A binder for this target has to solve two chemical problems at once. One part of the site is greasy, built from strand and helix side chains that want to be covered by other nonpolar groups. Beside it runs a loop rich in acidic residues, which asks for positive charge and hydrogen bonds. A side chain that suits one part may be badly placed a few ångströms away in the other.

The target is a DUF6894 domain-containing protein from unclassified Tardiphaga, and the sequence shown may be only one domain of it. The binder is an antibody Fv, a VH paired with a VL.

Target: MPLFYFHLVAARATVLDEDGIRLADREKALAYARDLMDELARSVKTTGSVIVVENDDDGEMFEVPPLGPSH
Starting binder: VH: QVHLVQSGAEVKKPGASVKVSCKASGYISTTSKLHWVRQAPGQRLEWMGWIRPFVGQTRYSQKFQDRVTITRDTSASTAYMELSSLRSEDTAVYYCALLLGRFIPDDSIIWGQGTMVTVSS VL: DIVMTQSPDSLAVSLGERATINCKSSQNLYSLFFEKSYLAWYQQKPGQPPKLLFYWASTRASGVPDRFSGSGSGTDFTLTISSLQAEDVAVYYCHQYRRSVWTFGGGTKVEIK

Folding the sequences together gives this model.
Amino acid sequence: MPLFYFHLVAARATVLDEDGIRLADREKALAYARDLMDELARSVKTTGSVIVVENDDDGEMFEVPPLGPSH
Amino acid sequence: QVHLVQSGAEVKKPGASVKVSCKASGYISTTSKLHWVRQAPGQRLEWMGWIRPFVGQTRYSQKFQDRVTITRDTSASTAYMELSSLRSEDTAVYYCALLLGRFIPDDSIIWGQGTMVTVSS
Amino acid sequence: DIVMTQSPDSLAVSLGERATINCKSSQNLYSLFFEKSYLAWYQQKPGQPPKLLFYWASTRASGVPDRFSGSGSGTDFTLTISSLQAEDVAVYYCHQYRRSVWTFGGGTKVEIK
């Protein structure tokens, strides 16, 4: 199973995920990241904050919520 | 509201194994970690390891990694800690403790009632 | 590992007087992201599990009397009992949860003088 890291990123602050979590695929990583975002929204303002998901196996990185056009 | 209930007290001989259970009643988020912590008489709390109940991933203390195994049964909402090759110095109260998610507003830590394990020669 | 050091090891205080317990961490527990320190305080009485008093260093857990206060940030933290009551006789522990490997202070036993 791929190892995914879930980092919290804001303009001037980052919380690195020290442990990571093995998840089957990108779809599972997205679901986990959305659960983290829901948790974050209940504790702090999420404006300008994202979760950066890093797949350690292939180096792929993506943000949650995603930035990009609705296409 | 989450509530943790542990199995009852145990008396063991040196060299045996013990398996302590921790049953959760209530919702446990996919981001939660369940920790195991012990306390020998008159000693500080000592961390043993954790499990992510959602996926079964574990991390162990370097001190205990050769003797401890943490598992879970998702259908029973129960985690287990097994300690092997018991010695008299393993006499302690064993606690499970749940960190409710990573970022939740009340960021609470919930403790089980403790399980006394006595190892006597 | 992050080492947690409590002082004093024991403390004898007259009823109604102030008790002060210190906790020092070997590493900074402050999160710039959350603007809080990953520090909890517990009260423990014989035969009982630890009872959470504070998390985020100074956030009061439910049901904790007003005479208790938690303060400090970063590496230096204080638990204060402004007017000691008989039911406050216990051992008090600090706990860092900044890392997934948890560490605890050695405890401070509070007794009535």

Residues are numbered sequentially along each chain shown. Every structure and every binding outcome described here is computed; nothing was measured.

In the starting model, VH covers the target's helix and much of the acidic loop. VH Lys33 and Arg59 form salt bridges with target Asp19, VH Arg52 reaches Gly20, Ile21 and Tyr32, and VH Phe103 lies against Leu8, Leu36 and Leu40. VL brings Leu32, Phe33 and Phe34 to the greasy surface around Leu8, Ala10, Ala13 and Val15, while VL Ser100 bonds to Glu18 and Asp19. Each candidate below is compared with the reference, meaning the best design up to that point.

The first candidate carries the VH substitution R102Q, which is predicted to strengthen binding to the target. Arg102, in CDR-H3, uses its side chain to bond to the backbone of target Phe6 and lies against Leu36. Gln102 gives up the Phe6 bond, gains one to Tyr32, and keeps both the Leu36 contact and its own backbone's bond to Glu39. A shorter, uncharged side chain may simply sit more easily beside Leu36. R102Q is carried forward into the reference.

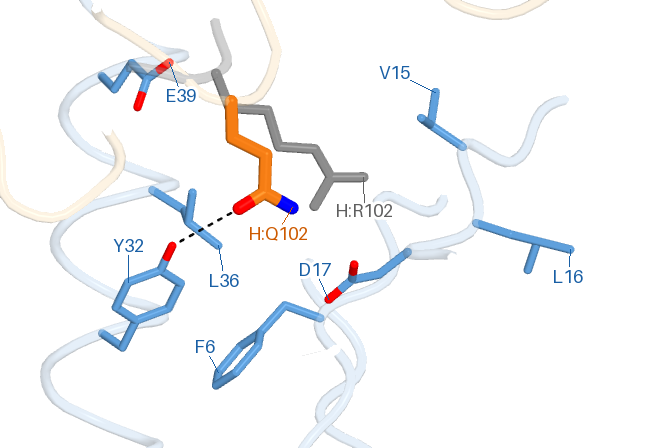
VH R102Q, with the old side chain in gray, the new one in orange and target residues, including Phe6, Tyr32, Leu36 and Glu39, in blue. Each close-up shows one of several predicted models, with close polar atoms joined by dashes; a bond that most other predictions lack is treated as absent in the text.

When introduced into this binder, VH R52I/V55T is predicted to impair binding to the target severely. Both positions are in CDR-H2. Arg52 bonds to the backbone of Gly20 and to Tyr32 while resting on Ile21; Ile52 keeps only the Ile21 contact. Thr55 holds Ile21 more loosely than Val55 did. The likeliest reason is that an isoleucine side chain cannot hydrogen-bond, although this pair alone cannot apportion the loss. The reference stays as it was.

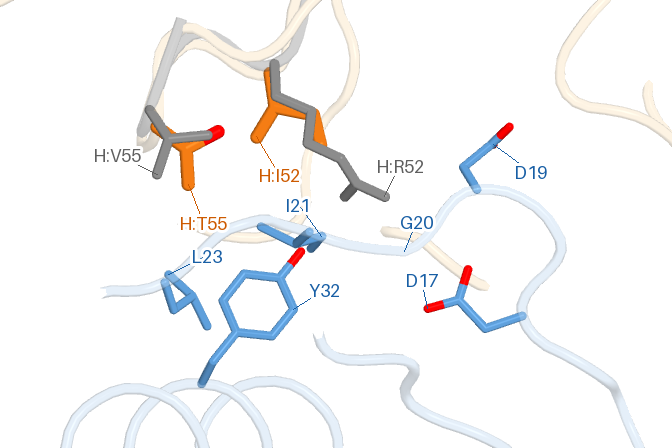
VH R52I and V55T, shown with target residues including Gly20, Ile21 and Tyr32.

According to the prediction, the VL F34H variant binds the target worse than the reference. Phe34, in CDR-L1, is in contact with Leu8, Val15, Leu40 and Val44, a wholly nonpolar set of neighbors. His34 keeps no steady contact with the target. Histidine is smaller and more polar than phenylalanine, so it probably makes a poorer partner for this surface. Phe34 is retained.

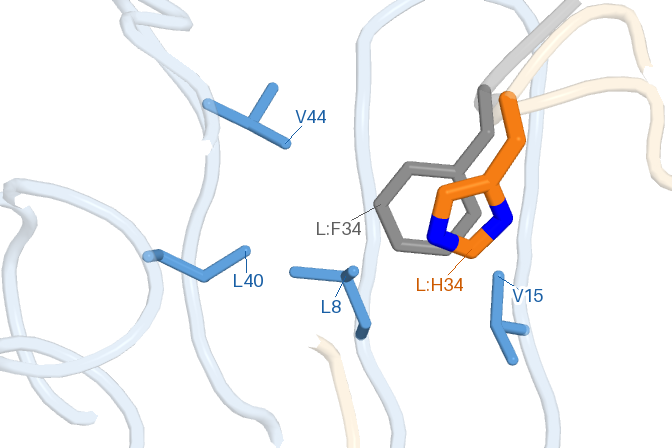
VL F34H, shown with target residues Leu8, Val15, Leu40 and Val44.

Binding to the target is what is examined next for VH S108A combined with VL R99S, and the predicted result is a gain over the reference. VH residue 108, in CDR-H3, has no steady target contact before or after. VL Arg99, in CDR-L3, forms a salt bridge with Glu18, which Ser99 replaces with a hydrogen bond. Exchanging a salt bridge for a hydrogen bond does not obviously explain an improvement, and the pair does not show which substitution matters. Both are carried forward.

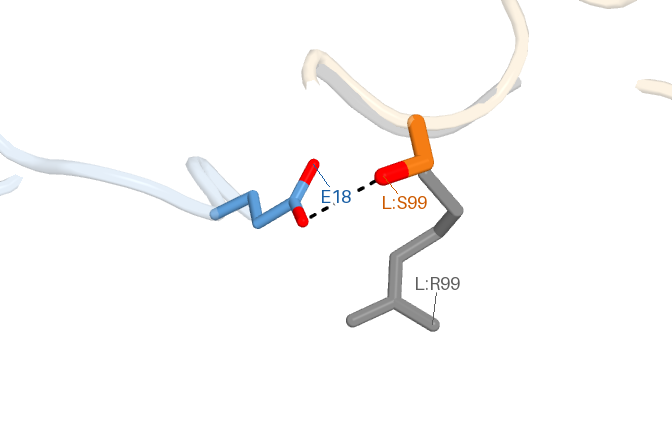
VL R99S, shown with target residue Glu18.

For VH T31V combined with VL S99Q, the predicted change in binding is a decrease. VH Thr31, in CDR-H1, touches Tyr32, Asp35 and Leu36 and hydrogen-bonds to Glu39. Val31 preserves the three contacts but not the bond, as expected for a side chain of similar size that lacks a hydroxyl. VL Gln99 also loses the bond that Ser99 made to Glu18, leaving only a faint contact. The two effects cannot be separated, and neither substitution is kept.

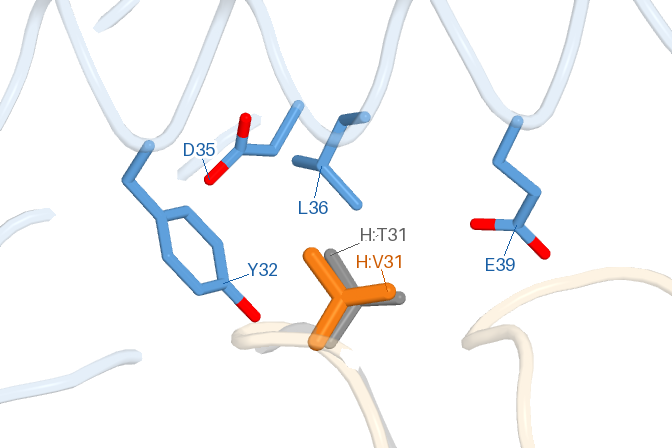
VH T31V, shown with target residues Tyr32, Asp35, Leu36 and Glu39.

VH I104L is predicted to leave binding to the target essentially unchanged. Ile104, in CDR-H3, touches Leu40 and Ser43, and its backbone bonds to Glu39. Leu104 loses these and instead rests against Glu39. Since isoleucine and leucine are both nonpolar and equal in size, a small effect is plausible. The reference keeps Ile104.

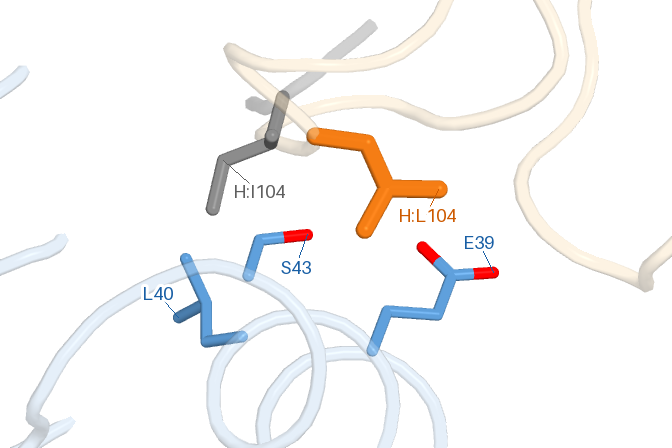
VH I104L, shown with target residues Glu39, Leu40 and Ser43.

When introduced into this binder, VL F33R/S100V is predicted to impair binding to the target severely. Phe33, in CDR-L1, nestles among Leu8, Ala10, Ala13, Val15 and Ser49. Ser100, in CDR-L3, bonds to Glu18 through its backbone and to Asp19 through its side chain. With both replaced, the model no longer places the binder reliably, so the new contacts cannot be read. A charged arginine is probably costly in so nonpolar a setting, but the share due to Val100 is unknown. Neither substitution is kept.

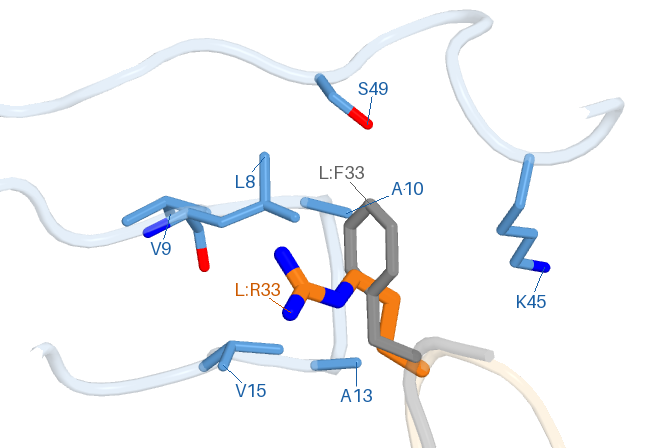
VL F33R, with the variant laid onto the earlier design's pose and target residues including Leu8, Ala10, Ala13 and Val15 drawn.

According to the prediction, the VH D106S variant binds the target about as well as the reference. Asp106, in CDR-H3, only grazes target Arg42, and Ser106 makes no steady contact at all. With so little interaction to begin with, there is probably little to lose. The reference keeps Asp106.

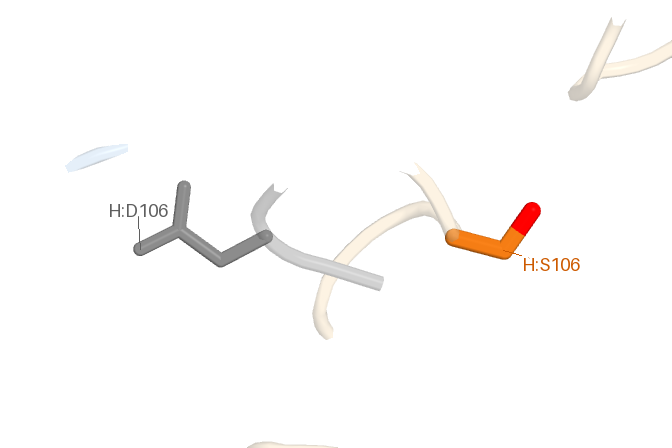
VH D106S, with the old binder laid onto the new pose; no target residue is close enough to be drawn.

Binding to the target is what is examined for VH I104L/A108S, and the predicted result is near parity with the reference. Leu104 again gives up Ile104's contacts with Leu40 and Ser43 and its backbone bond to Glu39, keeping only a light touch on Glu39. Residue 108 has no steady target contact as either alanine or serine. The likely reason is that one change is conservative and the other lies away from the target. Neither is carried forward.

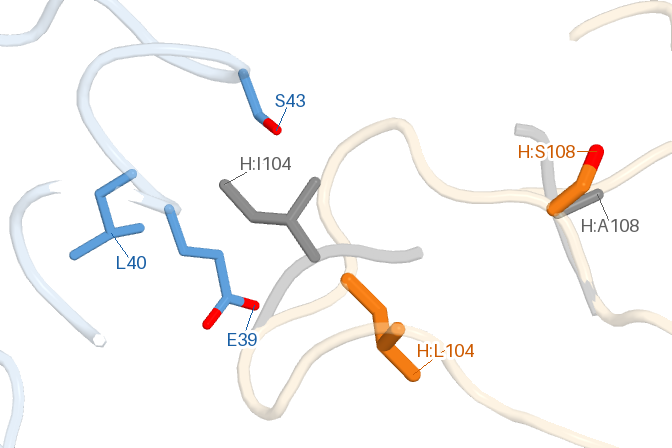
VH I104L and A108S, shown with target residues Glu39, Leu40 and Ser43.

For VL F33R/S100A, the predicted change in binding is a large decrease. Phe33 again leaves its nonpolar surroundings, and Ser100 is again replaced by a residue whose side chain cannot hydrogen-bond. As with F33R/S100V, the binder's placement becomes uncertain. Arginine at position 33 is common to both failures and its charge is a plausible cause, but position 100 changes each time too, so the case against it is strong rather than isolated. The reference is unchanged.

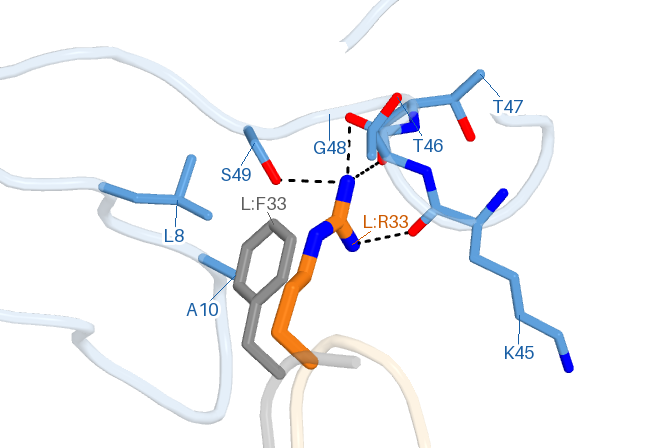
VL F33R, shown with target residues including Leu8, Ala10, Lys45 and Ser49.

VL S31Y/L32F is predicted to weaken binding to the target. Both residues are in CDR-L1. Tyr31 gains a contact with Val15 that Ser31 scarcely had, while Phe32 meets Ala13 less closely than Leu32 did. One possible reason is that the bulkier aromatic ring fits less well against small Ala13, but the pair does not reveal which substitution does the harm. Ser31 and Leu32 remain.

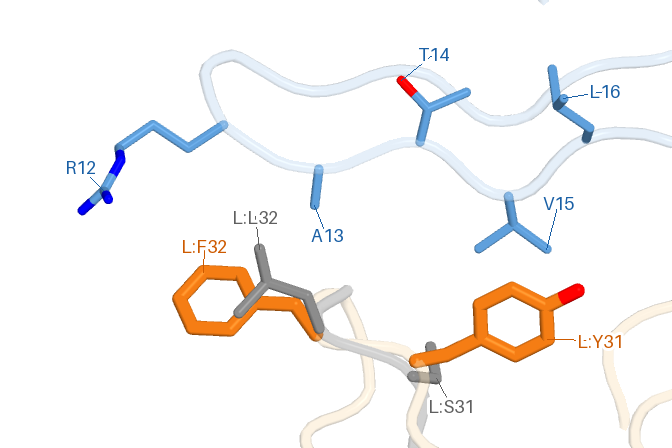
VL S31Y and L32F, shown with target residues including Arg12, Ala13 and Val15.

When introduced into this binder, VH F103A is predicted to impair binding to the target. Phe103, in CDR-H3, covers Leu8, Val15, Leu36 and Leu40, and its backbone bonds to Glu39. Ala103 has no steady target contact. The disturbance spreads: Gln102 loses its bonds to Asp17 and Tyr32, and Ile104 loses its backbone bond to Glu39. Alanine is probably too small to fill the space the ring occupied. Phe103 is retained.

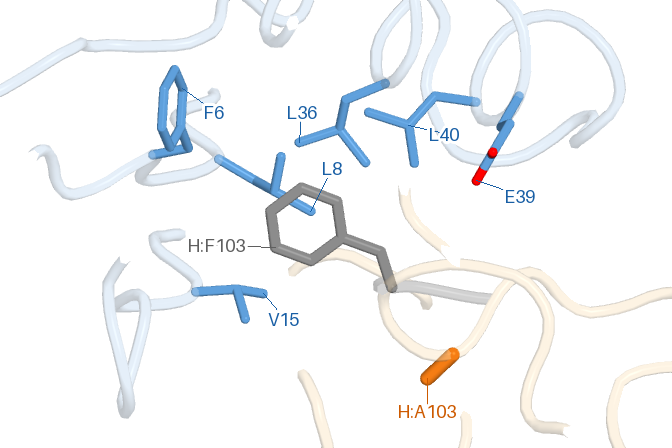
VH F103A, shown with target residues including Leu8, Val15, Leu36 and Leu40.

According to the prediction, the VH R59Y/G101N variant binds the target far worse than the reference. Arg59, in CDR-H2, forms salt bridges with Glu18 and Asp19, whereas Tyr59 has no steady contact. Asn101, in CDR-H3, only skims Leu36 and Glu39, while neighboring Gln102 and Phe103 lose their backbone bonds to Glu39. New interactions from VH Ser29 to Glu39 and VL Arg98 to Glu18 do not compensate. A neutral tyrosine cannot replace arginine's charge, which probably contributes, but G101N may share the blame. Neither is kept.

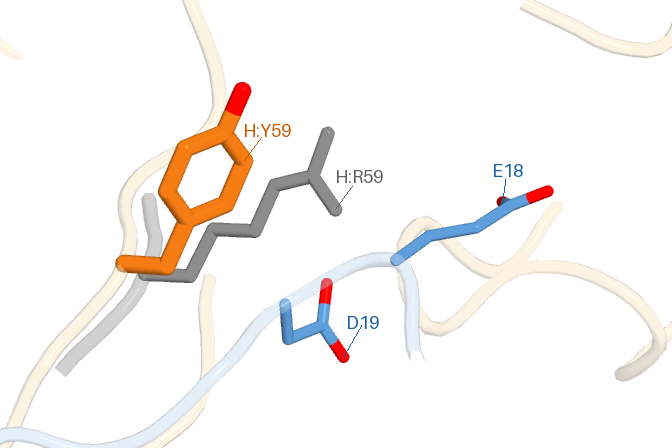
VH R59Y, shown with target residues Glu18 and Asp19.

Binding to the target is what is examined for VH I104L/D106G, and the predicted result is a gain over the reference. Leu104 rests against Glu39 in place of Ile104's contacts with Leu40 and Ser43 and its backbone bond to Glu39. Gly106 drops Asp106's faint contact with Arg42. These contacts do not explain the gain. I104L alone made almost no difference, and D106G has not been seen alone, so the credit stays with the pair. Both substitutions enter the reference.

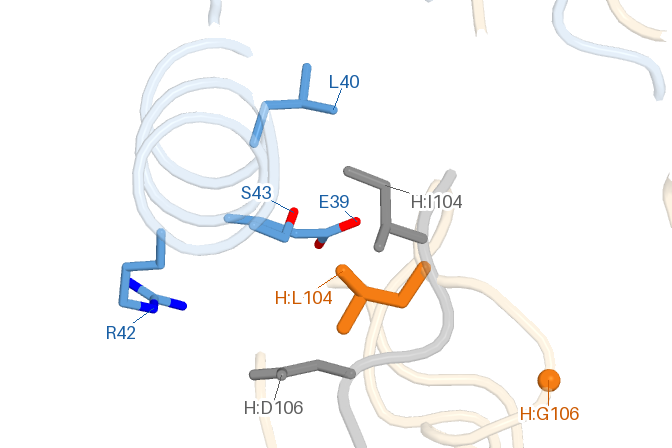
VH I104L and D106G, shown with target residues Glu39, Leu40, Arg42 and Ser43.

For VH R52A, the predicted change in binding is a large decrease. Ala52 loses Arg52's bonds to the Gly20 backbone and to Tyr32, and keeps only a slight contact with Ile21. VH Gln57 picks up contacts with Ile21 and the Arg22 backbone, but Glu18 loses its interactions with VH Arg59, VL Ser99 and the backbone of VL Ser100. Alanine is short and nonpolar, so it probably cannot replace arginine's reach or its hydrogen bonds. Here position 52 is tested by itself, and Arg52 stays.

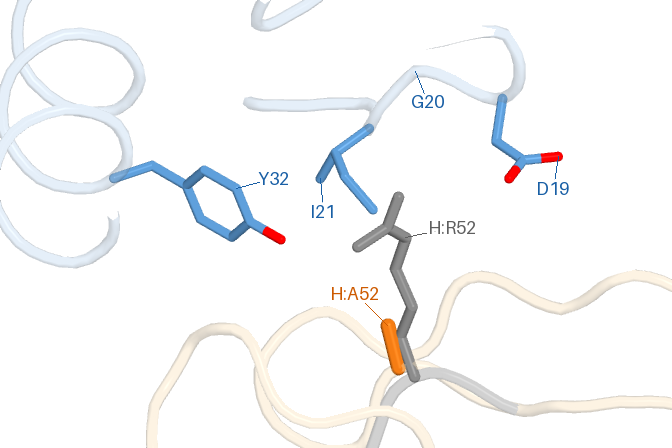
VH R52A, shown with target residues Asp19, Gly20, Ile21 and Tyr32.

VH L104F combined with VL S99T is predicted to weaken binding to the target. Phe104 still rests against Glu39, but Thr99 merely brushes Glu18, where Ser99 had a hydrogen bond. Glu18 also loses its salt bridge with VH Arg59 and its bond to the backbone of VL Ser100. Added bulk at one or both positions is a plausible cause, though the pair cannot say which. Leu104 and Ser99 are retained.

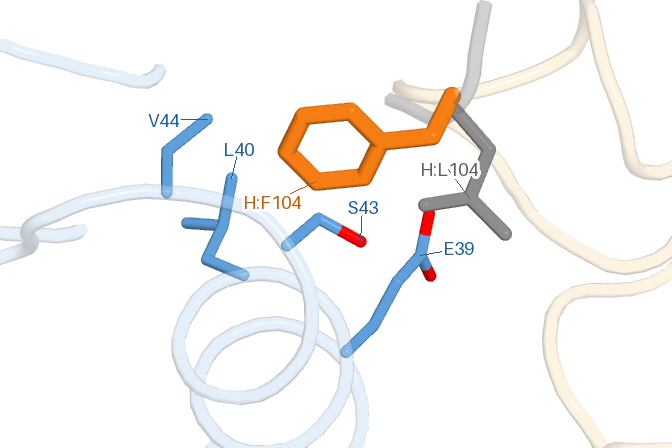
VH L104F, shown with target residues Glu39, Leu40, Ser43 and Val44.

The best design overall is therefore the reference that carries VH R102Q, I104L, D106G and S108A with VL R99S. It is predicted to bind far better than the starting binder.

Best design: VH: QVHLVQSGAEVKKPGASVKVSCKASGYISTTSKLHWVRQAPGQRLEWMGWIRPFVGQTRYSQKFQDRVTITRDTSASTAYMELSSLRSEDTAVYYCALLLGQFLPGDAIIWGQGTMVTVSS VL: DIVMTQSPDSLAVSLGERATINCKSSQNLYSLFFEKSYLAWYQQKPGQPPKLLFYWASTRASGVPDRFSGSGSGTDFTLTISSLQAEDVAVYYCHQYRSSVWTFGGGTKVEIK

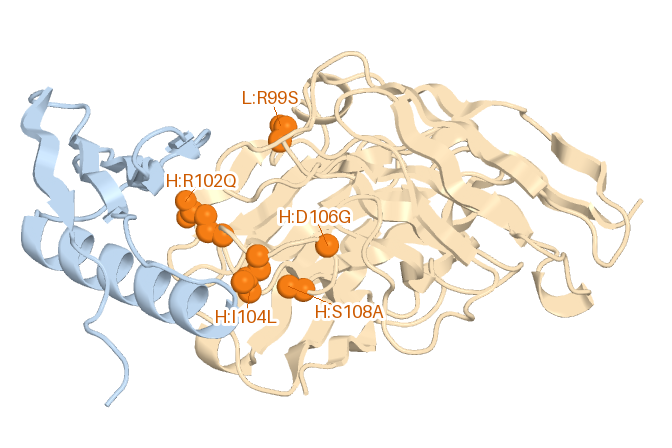
The whole final complex, with the target in pale blue, the binder in pale orange and the side chains that differ from the start as orange spheres.

Taken together, the predictions favor a binder that answers each part of the site in kind. Toward the acidic loop, they favor arginine at VH 52, where both replacements, one of them made alone, cost a great deal. They also favor arginine at VH 59, though its only test came with a second change. Positive charge is not welcome everywhere: glutamine is preferred to arginine at VH 102, and serine at VL 99 fares better than arginine, glutamine or threonine, always with another substitution present.

Toward the greasy surface, the predictions favor large aromatic side chains at VH 103 and VL 34, each supported by a single substitution. Phenylalanine at VL 33 looks equally important, and arginine there is best avoided, although VL Ser100 changed alongside it both times. Leucine at VL 32 and threonine at VH 31 are sensible to keep, with the same caution about paired changes.

The far end of CDR-H3 is more forgiving. VH 104 accepts isoleucine or leucine, while phenylalanine is doubtful; VH 106 and 108 have little or no contact with the target. Gains involving those positions are predicted but unexplained, a reminder that a contact list does not capture everything that shapes an outcome.